# Changes to a nanobody against a nucleotidyltransferase domain-containing protein

The target is a nucleotidyltransferase domain-containing protein from a Deltaproteobacteria bacterium.

Target sequence: MNRIKVYTATEEEKTEIQNKIRTLLKKERKIVFAFLHGSFLSDTPFRDIDIGILVEEISPSEYYNYEFELSEKIRSAINVPYDVDVKVINKAPLSFRFHVIRGRAIYSKDPELIDEYIISTARFYFDIQPLRRRYILEQD

Starting nanobody, numbered sequentially along the chain: QVQLQESGGGLVQAGGSLRLSCAASGNTFSTLTMGWYRQAPGKEREFVAAINYFGDTRYADSVKGRFTISRDNAKNTVYLQMNSLKPEDTAVYYCASGLNRYWGQGTQVTVSS

Predicted structure:
């Protein structure tokens, strides 16, 4: 049974890593915006760096290849012992996209577009119809 | 800047069907979320259905099971298939996008009994 390796890092180290990631993402023409998410953002131990990206000009059949190549490119550039896990969110389930937007926006081509994405994702996730929303809130 | 153009409205008998279209100007990501609202004479504008670029949908309870919203991202166009129409569905139907910042001119739907 393989042991799961976990890591810790100081806030200064995490900030430096995030800056390197941001610099690399700015060079990726096909990325519309990106979020950092998962336990790397918290004070808990983590296994990897999770990055959710919205892309353009990539067909769904190529998402896996792009995710793999970008993950390796970022990992090489930041030179750390833990993995980078890039996921394209264009066709991800709504619950996952909601998890991603609760992270940290680290890059966007267009501030208004990433803001619309955040608001829209939350709105669809919570289903803001008056009757259904009222029922949900009353279930505390 | 987004321009929205509705089409497909008209007169139909109760129990009939219509399909509305809303074409949006701009590139693929100019409008992430699009929706339909309707307003009957003397009533407030009410939500009908919404769809985002990713295929998530929402419906008002009054139209669930009868109306279907869909989207063609390549054409930047959203559709509303309205089946089993009732006289109470009579209204001007408006397309909206950009968190309701942009609105079309509206298209009349009239359902006769």
């Amino acid at each position: 049974m393989n042991r799961i390796k976990v890591y810790t890092a100081t806030e200064e180290e995490k900030t430096e890593i995030q800056n390197k990631i941001r610099t690399l993402l700015k060079k990726e023409r096909k990325i519309v915006f990106a979020f950092l998410h998962g336990s790397f953002l918290s004070d808990t131990p983590f296994r990897d760096i999770d990055i959710g990206i919205l892309v353009e000009e990539i067909s769904p059949s190529e998402y896996y290849n792009y995710e793999f190549e970008l993950s390796e490119k970022i990992r090489s550039a930041i030179n750390v012992p833990y993995d980078v896990d890039v996921k394209v969110i264009n066709k991800a389930p709504l619950s996952f996209r909601f998890h991603v937007i609760r992270g940290r926006a680290i890059y966007s081509k267009d501030p208004e577009l990433i803001d619309e994405y955040i608001i829209s994702t939350a709105r669809f996730y919570f289903d803001i119809q008056p009757l259904r929303r009222r029922y949900i809130l009353e279930q505390d | 800047q987004v321009q929205l153009q509705e089409s497909g409205g008209g007169l139909v008998q109760a129990g009939g069907s219509l399909r509305l279209s809303c074409a949006a100007s701009g590139n693929t990501f100019s409008t992430l979320t699009m929706g339909w609202y309707r307003q009957a004479p003397g009533k407030e504008r009410e939500f009908v259905a919404a769809i985002n670029y990713f295929g998530d949908t929402r419906y008002a309870d009054s139209v669930k099971g009868r109306f279907t919203i869909s989207r063609d991202n390549a054409k930047n166009t959203v559709y509303l298939q309205m089946n089993s129409l009732k006289p109470e569905d009579t209204a001007v139907y408006y397309c909206a996008s950009g968190l309701n910042r942009y609105w079309g001119q509206g298209t009349q739907v009239t359902v006769s009994s």

All structures and binding outcomes here are computed predictions, not experimental measurements.

1. T33P is predicted to weaken binding to the target. In the starting design, Thr33 of CDR1 hydrogen-bonds to target Ser120, rests against target Phe124, and makes a backbone hydrogen bond to target Glu116. The variant has no reliable pose. Proline lacks a hydroxyl and a backbone NH, so it probably cannot sustain this bonding to the target helix.

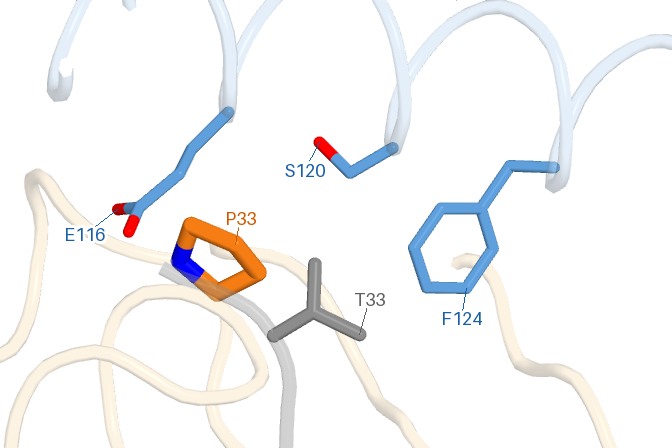
T33P near target Glu116, Ser120 and Phe124, with the old side chain gray, the new one orange and target residues blue. These views use one predicted model apiece and draw its polar contacts as dashes; the text counts only contacts that most of the models share.

2. Consider D56K. Relative to the incumbent, the best design so far, predicted affinity is lowered. Asp56 in CDR2 forms a salt bridge with target Arg97 and lies against target Leu94 and Phe124. The lysine variant cannot be placed with confidence, plausibly because it replaces an attraction to Arg97 with a repulsion.

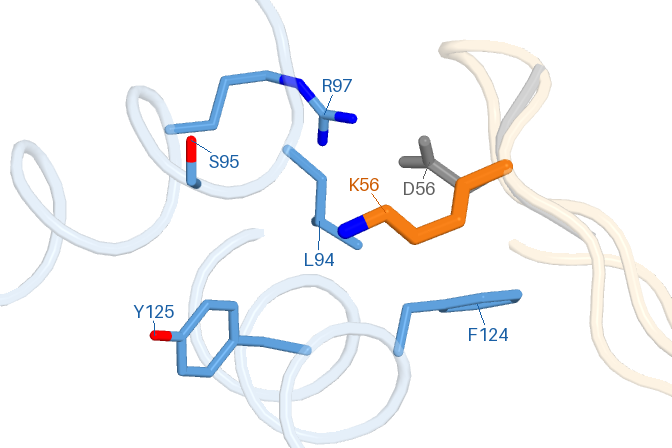
D56K laid onto the earlier pose, with target Leu94, Ser95, Arg97, Phe124 and Tyr125.

3. For the G98N variant, predicted affinity rises sharply. Gly98 in CDR3 only grazes target Glu116, whereas asparagine sits against it and hydrogen-bonds to it. An amide is a natural donor to a carboxylate, which may explain the gain. Elsewhere, binder Tyr53 gains packing and a hydrogen bond with target Asn90, and binder Leu32 trades side-chain contact with Glu116 for target Phe33. This variant becomes the incumbent.

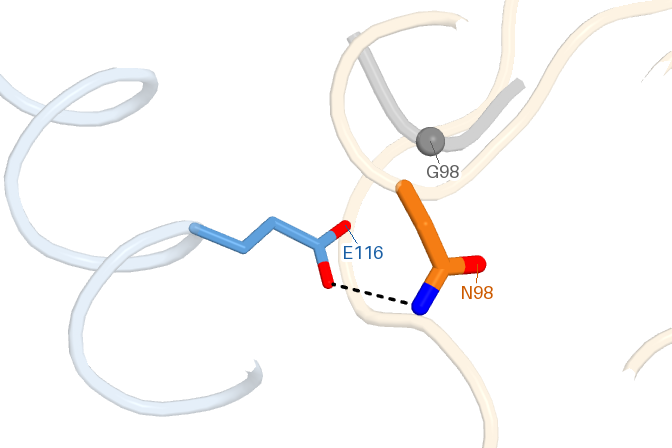
G98N beside target Glu116.

4. F29M with T57H is predicted to weaken binding. Phe29 in CDR1 lies against target Leu54 and Glu56, while methionine reaches target Val32 instead. In CDR2, Thr57 skims target Phe124, and histidine only skims it and target Asp127. Losing the ring's broad surface is a plausible cause, but the two changes cannot be separated.

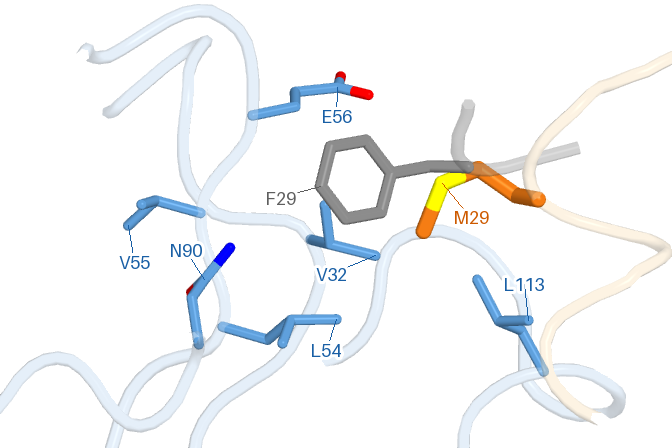
F29M among target Val32, Leu54, Val55, Glu56, Asn90 and Leu113.

5. Consider T33E. Against the incumbent, modelled affinity is greatly lowered. The nanobody adopts a different pose, in which glutamate merely brushes target Arg104 and threonine's contacts with target Glu116, Ser120 and Phe124 are gone. Because the whole binder moves, this says little about how glutamate would fit the original site.

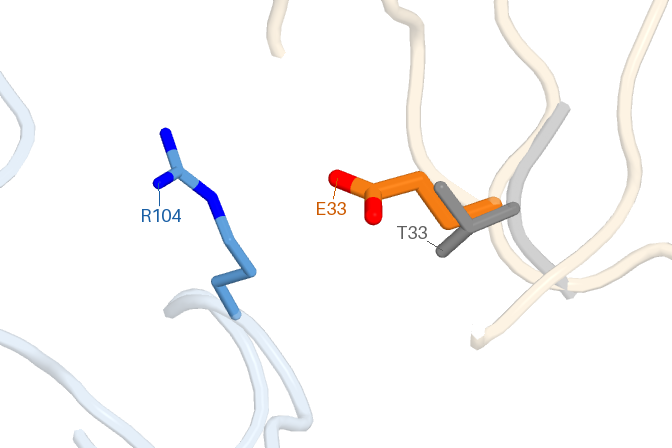
T33E and target Arg104, with the old binder laid onto the new pose.

6. For the variant with I51L and L99H, predicted affinity falls steeply, and no dependable pose emerges. Ile51 in CDR2 is marginal to target Phe124, but Leu99 in CDR3 nestles against target Glu116 and Ile119. Polar histidine may be a poor substitute beside Ile119, though either change could be responsible.

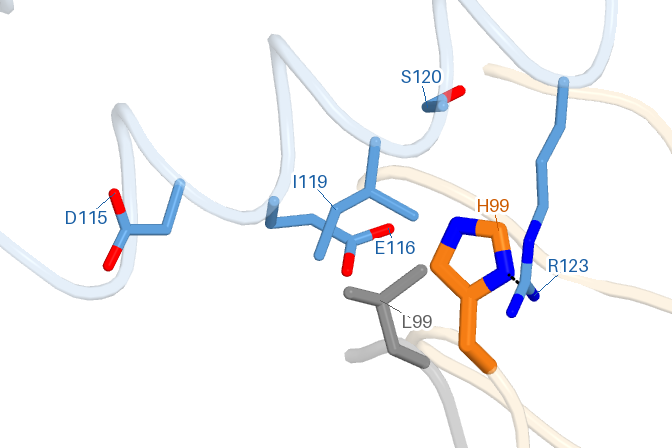
L99H with target Asp115, Glu116, Ile119, Ser120 and Arg123.

7. R58F with L99V is expected to weaken binding greatly. In the incumbent, Arg58 of CDR2 leans on target Phe124, and Leu99 meets target Glu116 and Ile119. The variant's placement is uncertain. Valine may be too short to replace leucine, or a rigid ring may not fit where flexible arginine does.

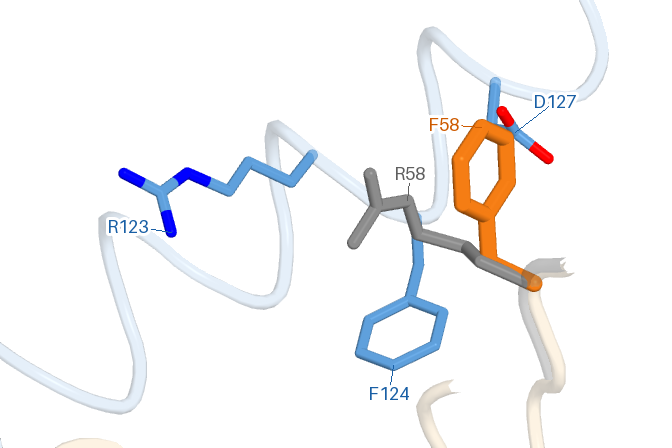
R58F laid onto the earlier pose, with target Arg123, Phe124 and Asp127.

8. Consider T33P together with R101K. Predicted affinity is lowered far below the incumbent's, with no trustworthy pose. Proline again replaces the threonine that bonds to target Glu116 and Ser120. Arg101 in CDR3 forms a salt bridge with target Glu112, and lysine keeps the charge but has less reach. Proline alone was unfavorable in the starting design, so lysine need not be at fault.

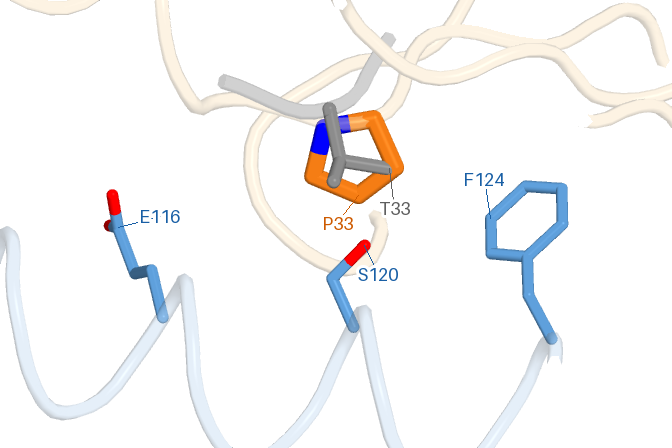
T33P with target Glu116, Ser120 and Phe124.

9. For the variant with F29I and L32F, computed affinity falls a long way, and the pose is unresolved. Phe29 normally covers target Leu54 and Glu56. Leu32, also in CDR1, fits among target Phe33, Leu54, Leu113 and Tyr117, with its backbone bonded to target Glu116. Both changes preserve hydrophobicity, which suggests that shape matters at one or both positions.

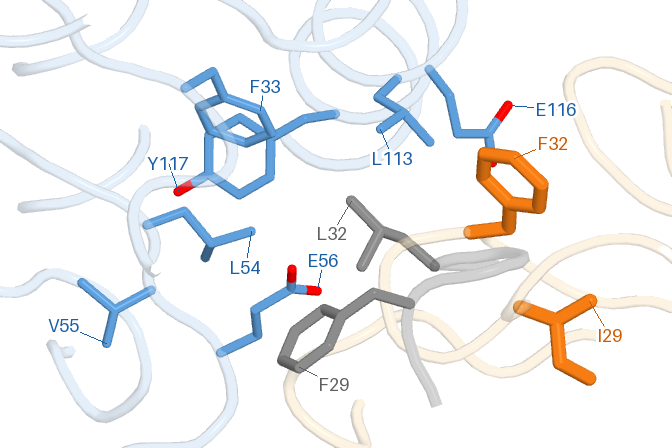
L32F and F29I with target Phe33, Leu54, Val55, Glu56, Leu113, Glu116 and Tyr117.

10. N27K with I51M is predicted to strengthen binding. Asn27 in CDR1 has a glancing contact with target Glu56, while lysine has no persistent partner. Met51, like isoleucine, only grazes target Phe124. Binder Leu32 regains side-chain contact with target Glu116 and gives up target Phe33. These contacts do not explain the gain, and neither change can be credited alone. Both join G98N in the new incumbent.

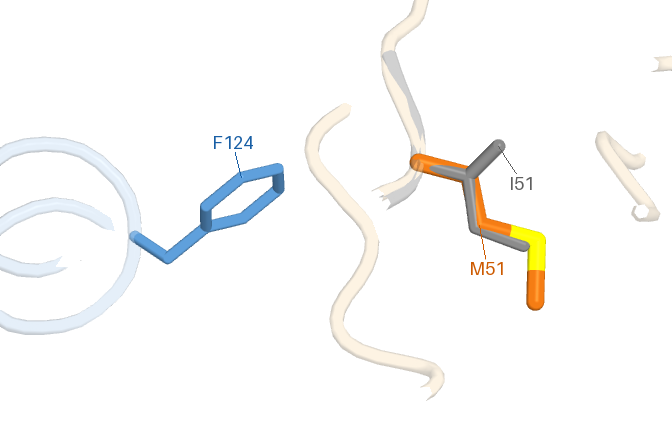
I51M near target Phe124.

11. Consider L32W. Relative to the incumbent, expected affinity is much lowered. Leu32 fits against target Leu113, Glu116 and Tyr117 and keeps its backbone bond to Glu116. With tryptophan, no convincing pose is found. The double ring is probably too bulky for this part of the helix.

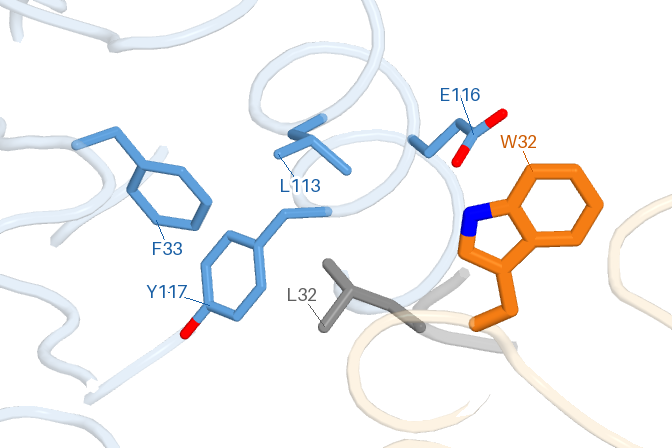
L32W with target Phe33, Leu113, Glu116 and Tyr117.

12. For the T57Y variant, predicted affinity stays about level. Threonine and tyrosine both make only faint contact with target Phe124 and Asp127. The position seems too peripheral for the added ring to help or hinder, and the incumbent keeps Thr57.

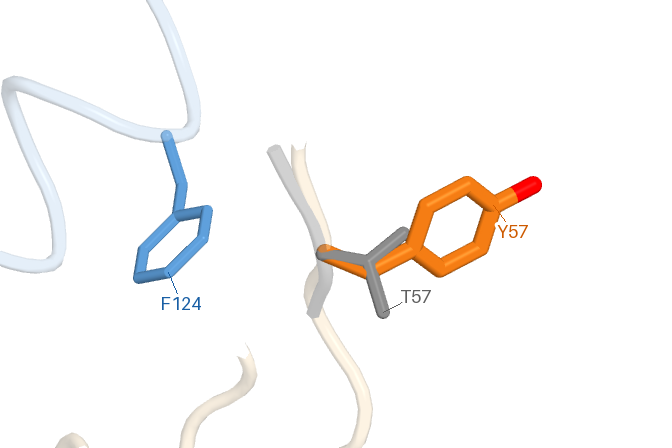
T57Y near target Phe124.

13. F29R is predicted to weaken binding greatly. Phe29 now spans target Val32, Leu54 and Glu56, and the arginine variant cannot be placed reliably. Although arginine could in principle pair with Glu56, its charge probably suits the nonpolar valine and leucine poorly.

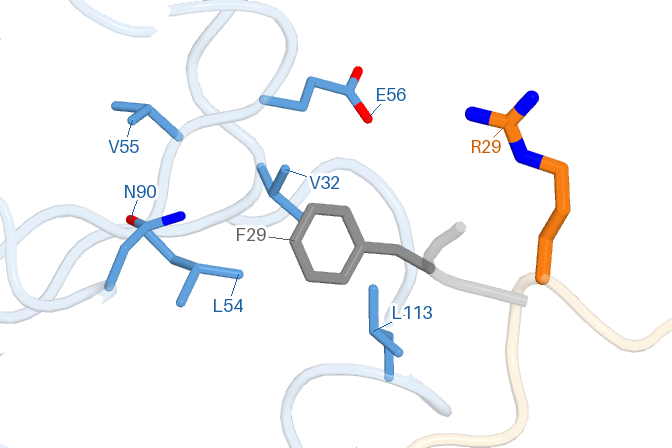
F29R with target Val32, Leu54, Val55, Glu56, Asn90 and Leu113.

14. Consider F29Y. Modelled affinity is sharply lowered relative to the incumbent. Tyrosine keeps target Val32 and Glu56 but exchanges target Leu54 for Leu113, and binder Thr31 loses its hydrogen bond to target Glu116. The added hydroxyl may shift the ring and disturb CDR1, so an aromatic side chain alone appears insufficient.

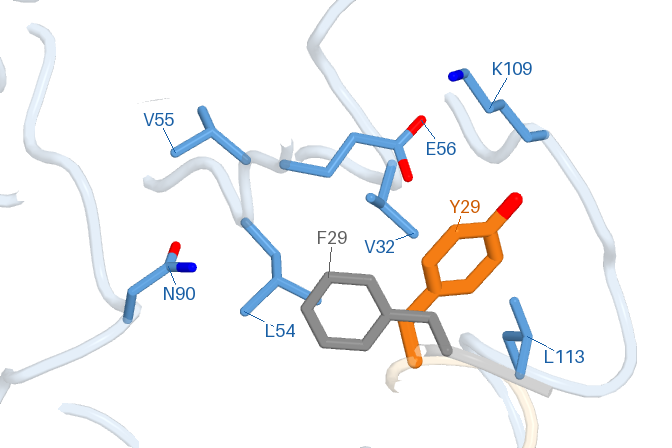
F29Y with target Val32, Leu54, Val55, Glu56, Asn90, Lys109 and Leu113.

15. For the T33R variant, predicted affinity falls heavily. Threonine's contacts with target Glu116, Ser120 and Phe124 give way to an uncertain pose. Arginine may be too long for the site, or its positive charge may be unwelcome near target Arg123.

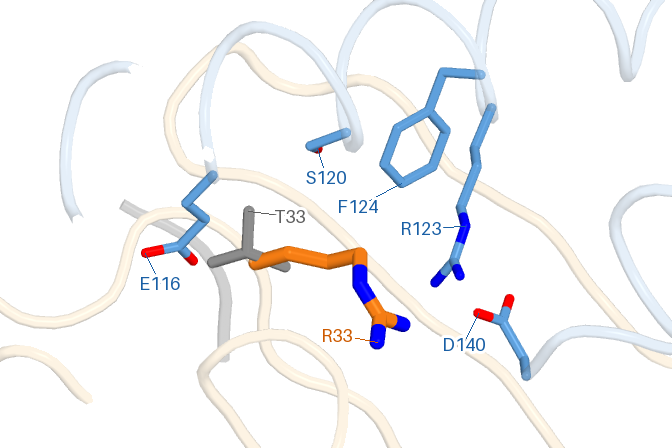
T33R with target Glu116, Ser120, Arg123, Phe124 and Asp140.

16. L32K is expected to weaken binding severely. Leucine's contacts with target Leu113, Glu116 and Tyr117 dwindle to a light touch between lysine and Glu116. The pose shifts, and binder Phe29 leaves target Val32, Leu54 and Glu56. A new hydrogen bond from binder Asn52 to target Ser120 does not compensate. A charged side chain seems ill suited to this largely nonpolar site.

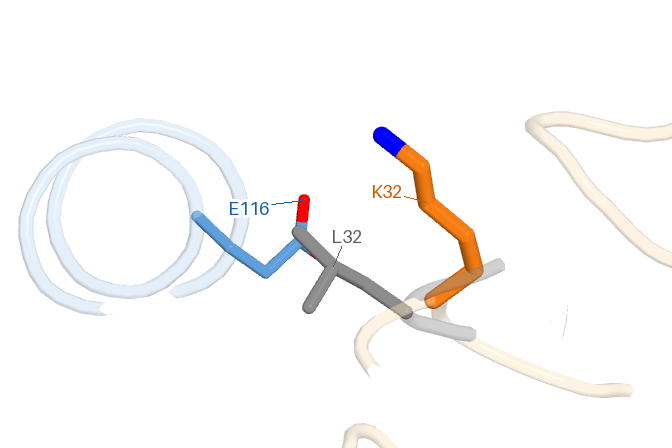
L32K and target Glu116, with the old binder laid onto the new pose.

17. Consider T33E, now alongside N27K, I51M and G98N. Relative to the incumbent, predicted affinity is raised. Glutamate preserves the backbone bond to target Glu116, the hydrogen bond to target Ser120 and the contact with target Phe124. It also lies snugly against Ser120, which may account for the gain, even though binder Arg58 comes close to the like-charged target Arg123. The same change fared badly in variant 5, before N27K and I51M, so its effect appears to depend on the background. This variant becomes the incumbent.

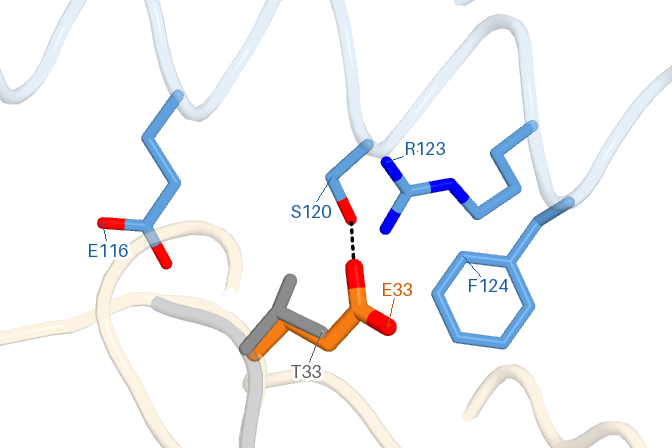
T33E with target Glu116, Ser120, Arg123 and Phe124.

The best design overall carries N27K, T33E, I51M and G98N. Its interface is modelled with confidence, and it is predicted to bind far better than the starting nanobody.

Final sequence: QVQLQESGGGLVQAGGSLRLSCAASGKTFSTLEMGWYRQAPGKEREFVAAMNYFGDTRYADSVKGRFTISRDNAKNTVYLQMNSLKPEDTAVYYCASNLNRYWGQGTQVTVSS

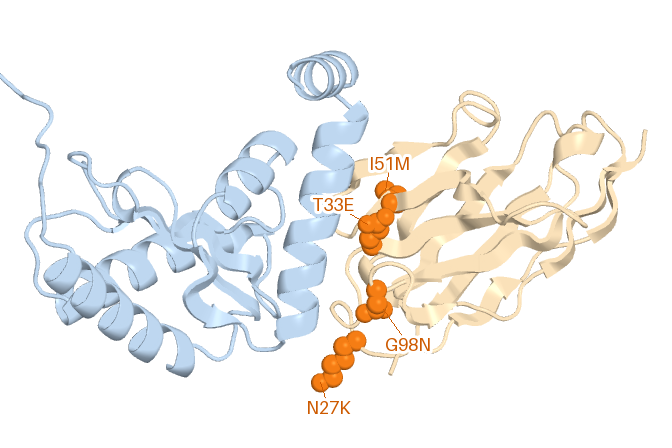
The final complex, with the target pale blue, the binder pale orange and the changed side chains as orange spheres.

The predictions favor a binder that grips the target helix running from Glu112 to Asp127, together with the neighboring surface. In CDR1, they favor phenylalanine at 29 against target Val32, Leu54 and Glu56, and leucine at 32 against target Leu113 and Tyr117. Thr31 and the backbones of 32 and 33 bond to target Glu116. Position 33 suits a hydrogen-bonding partner for target Ser120: threonine, or glutamate in the final background.

In CDR2, the predictions favor an acid at 56 facing target Arg97. The aromatic Tyr53 and Phe54 meet target Asn90 and its surroundings, while Asn52 and Arg58 lie against target Phe124; of these four, only Arg58 was varied, and never alone. Position 57 tolerates a larger ring without benefit.

In CDR3, asparagine at 98 gives the largest predicted gain, although its bond to target Glu116 is not among the final model's main contacts. Leu99 against target Ile119 and Arg101 paired with target Glu112 look worth keeping, though both were changed only in pairs.

The predictions disfavor arginine or tyrosine at binder position 29, tryptophan or lysine at 32, proline or arginine at 33, and lysine at 56.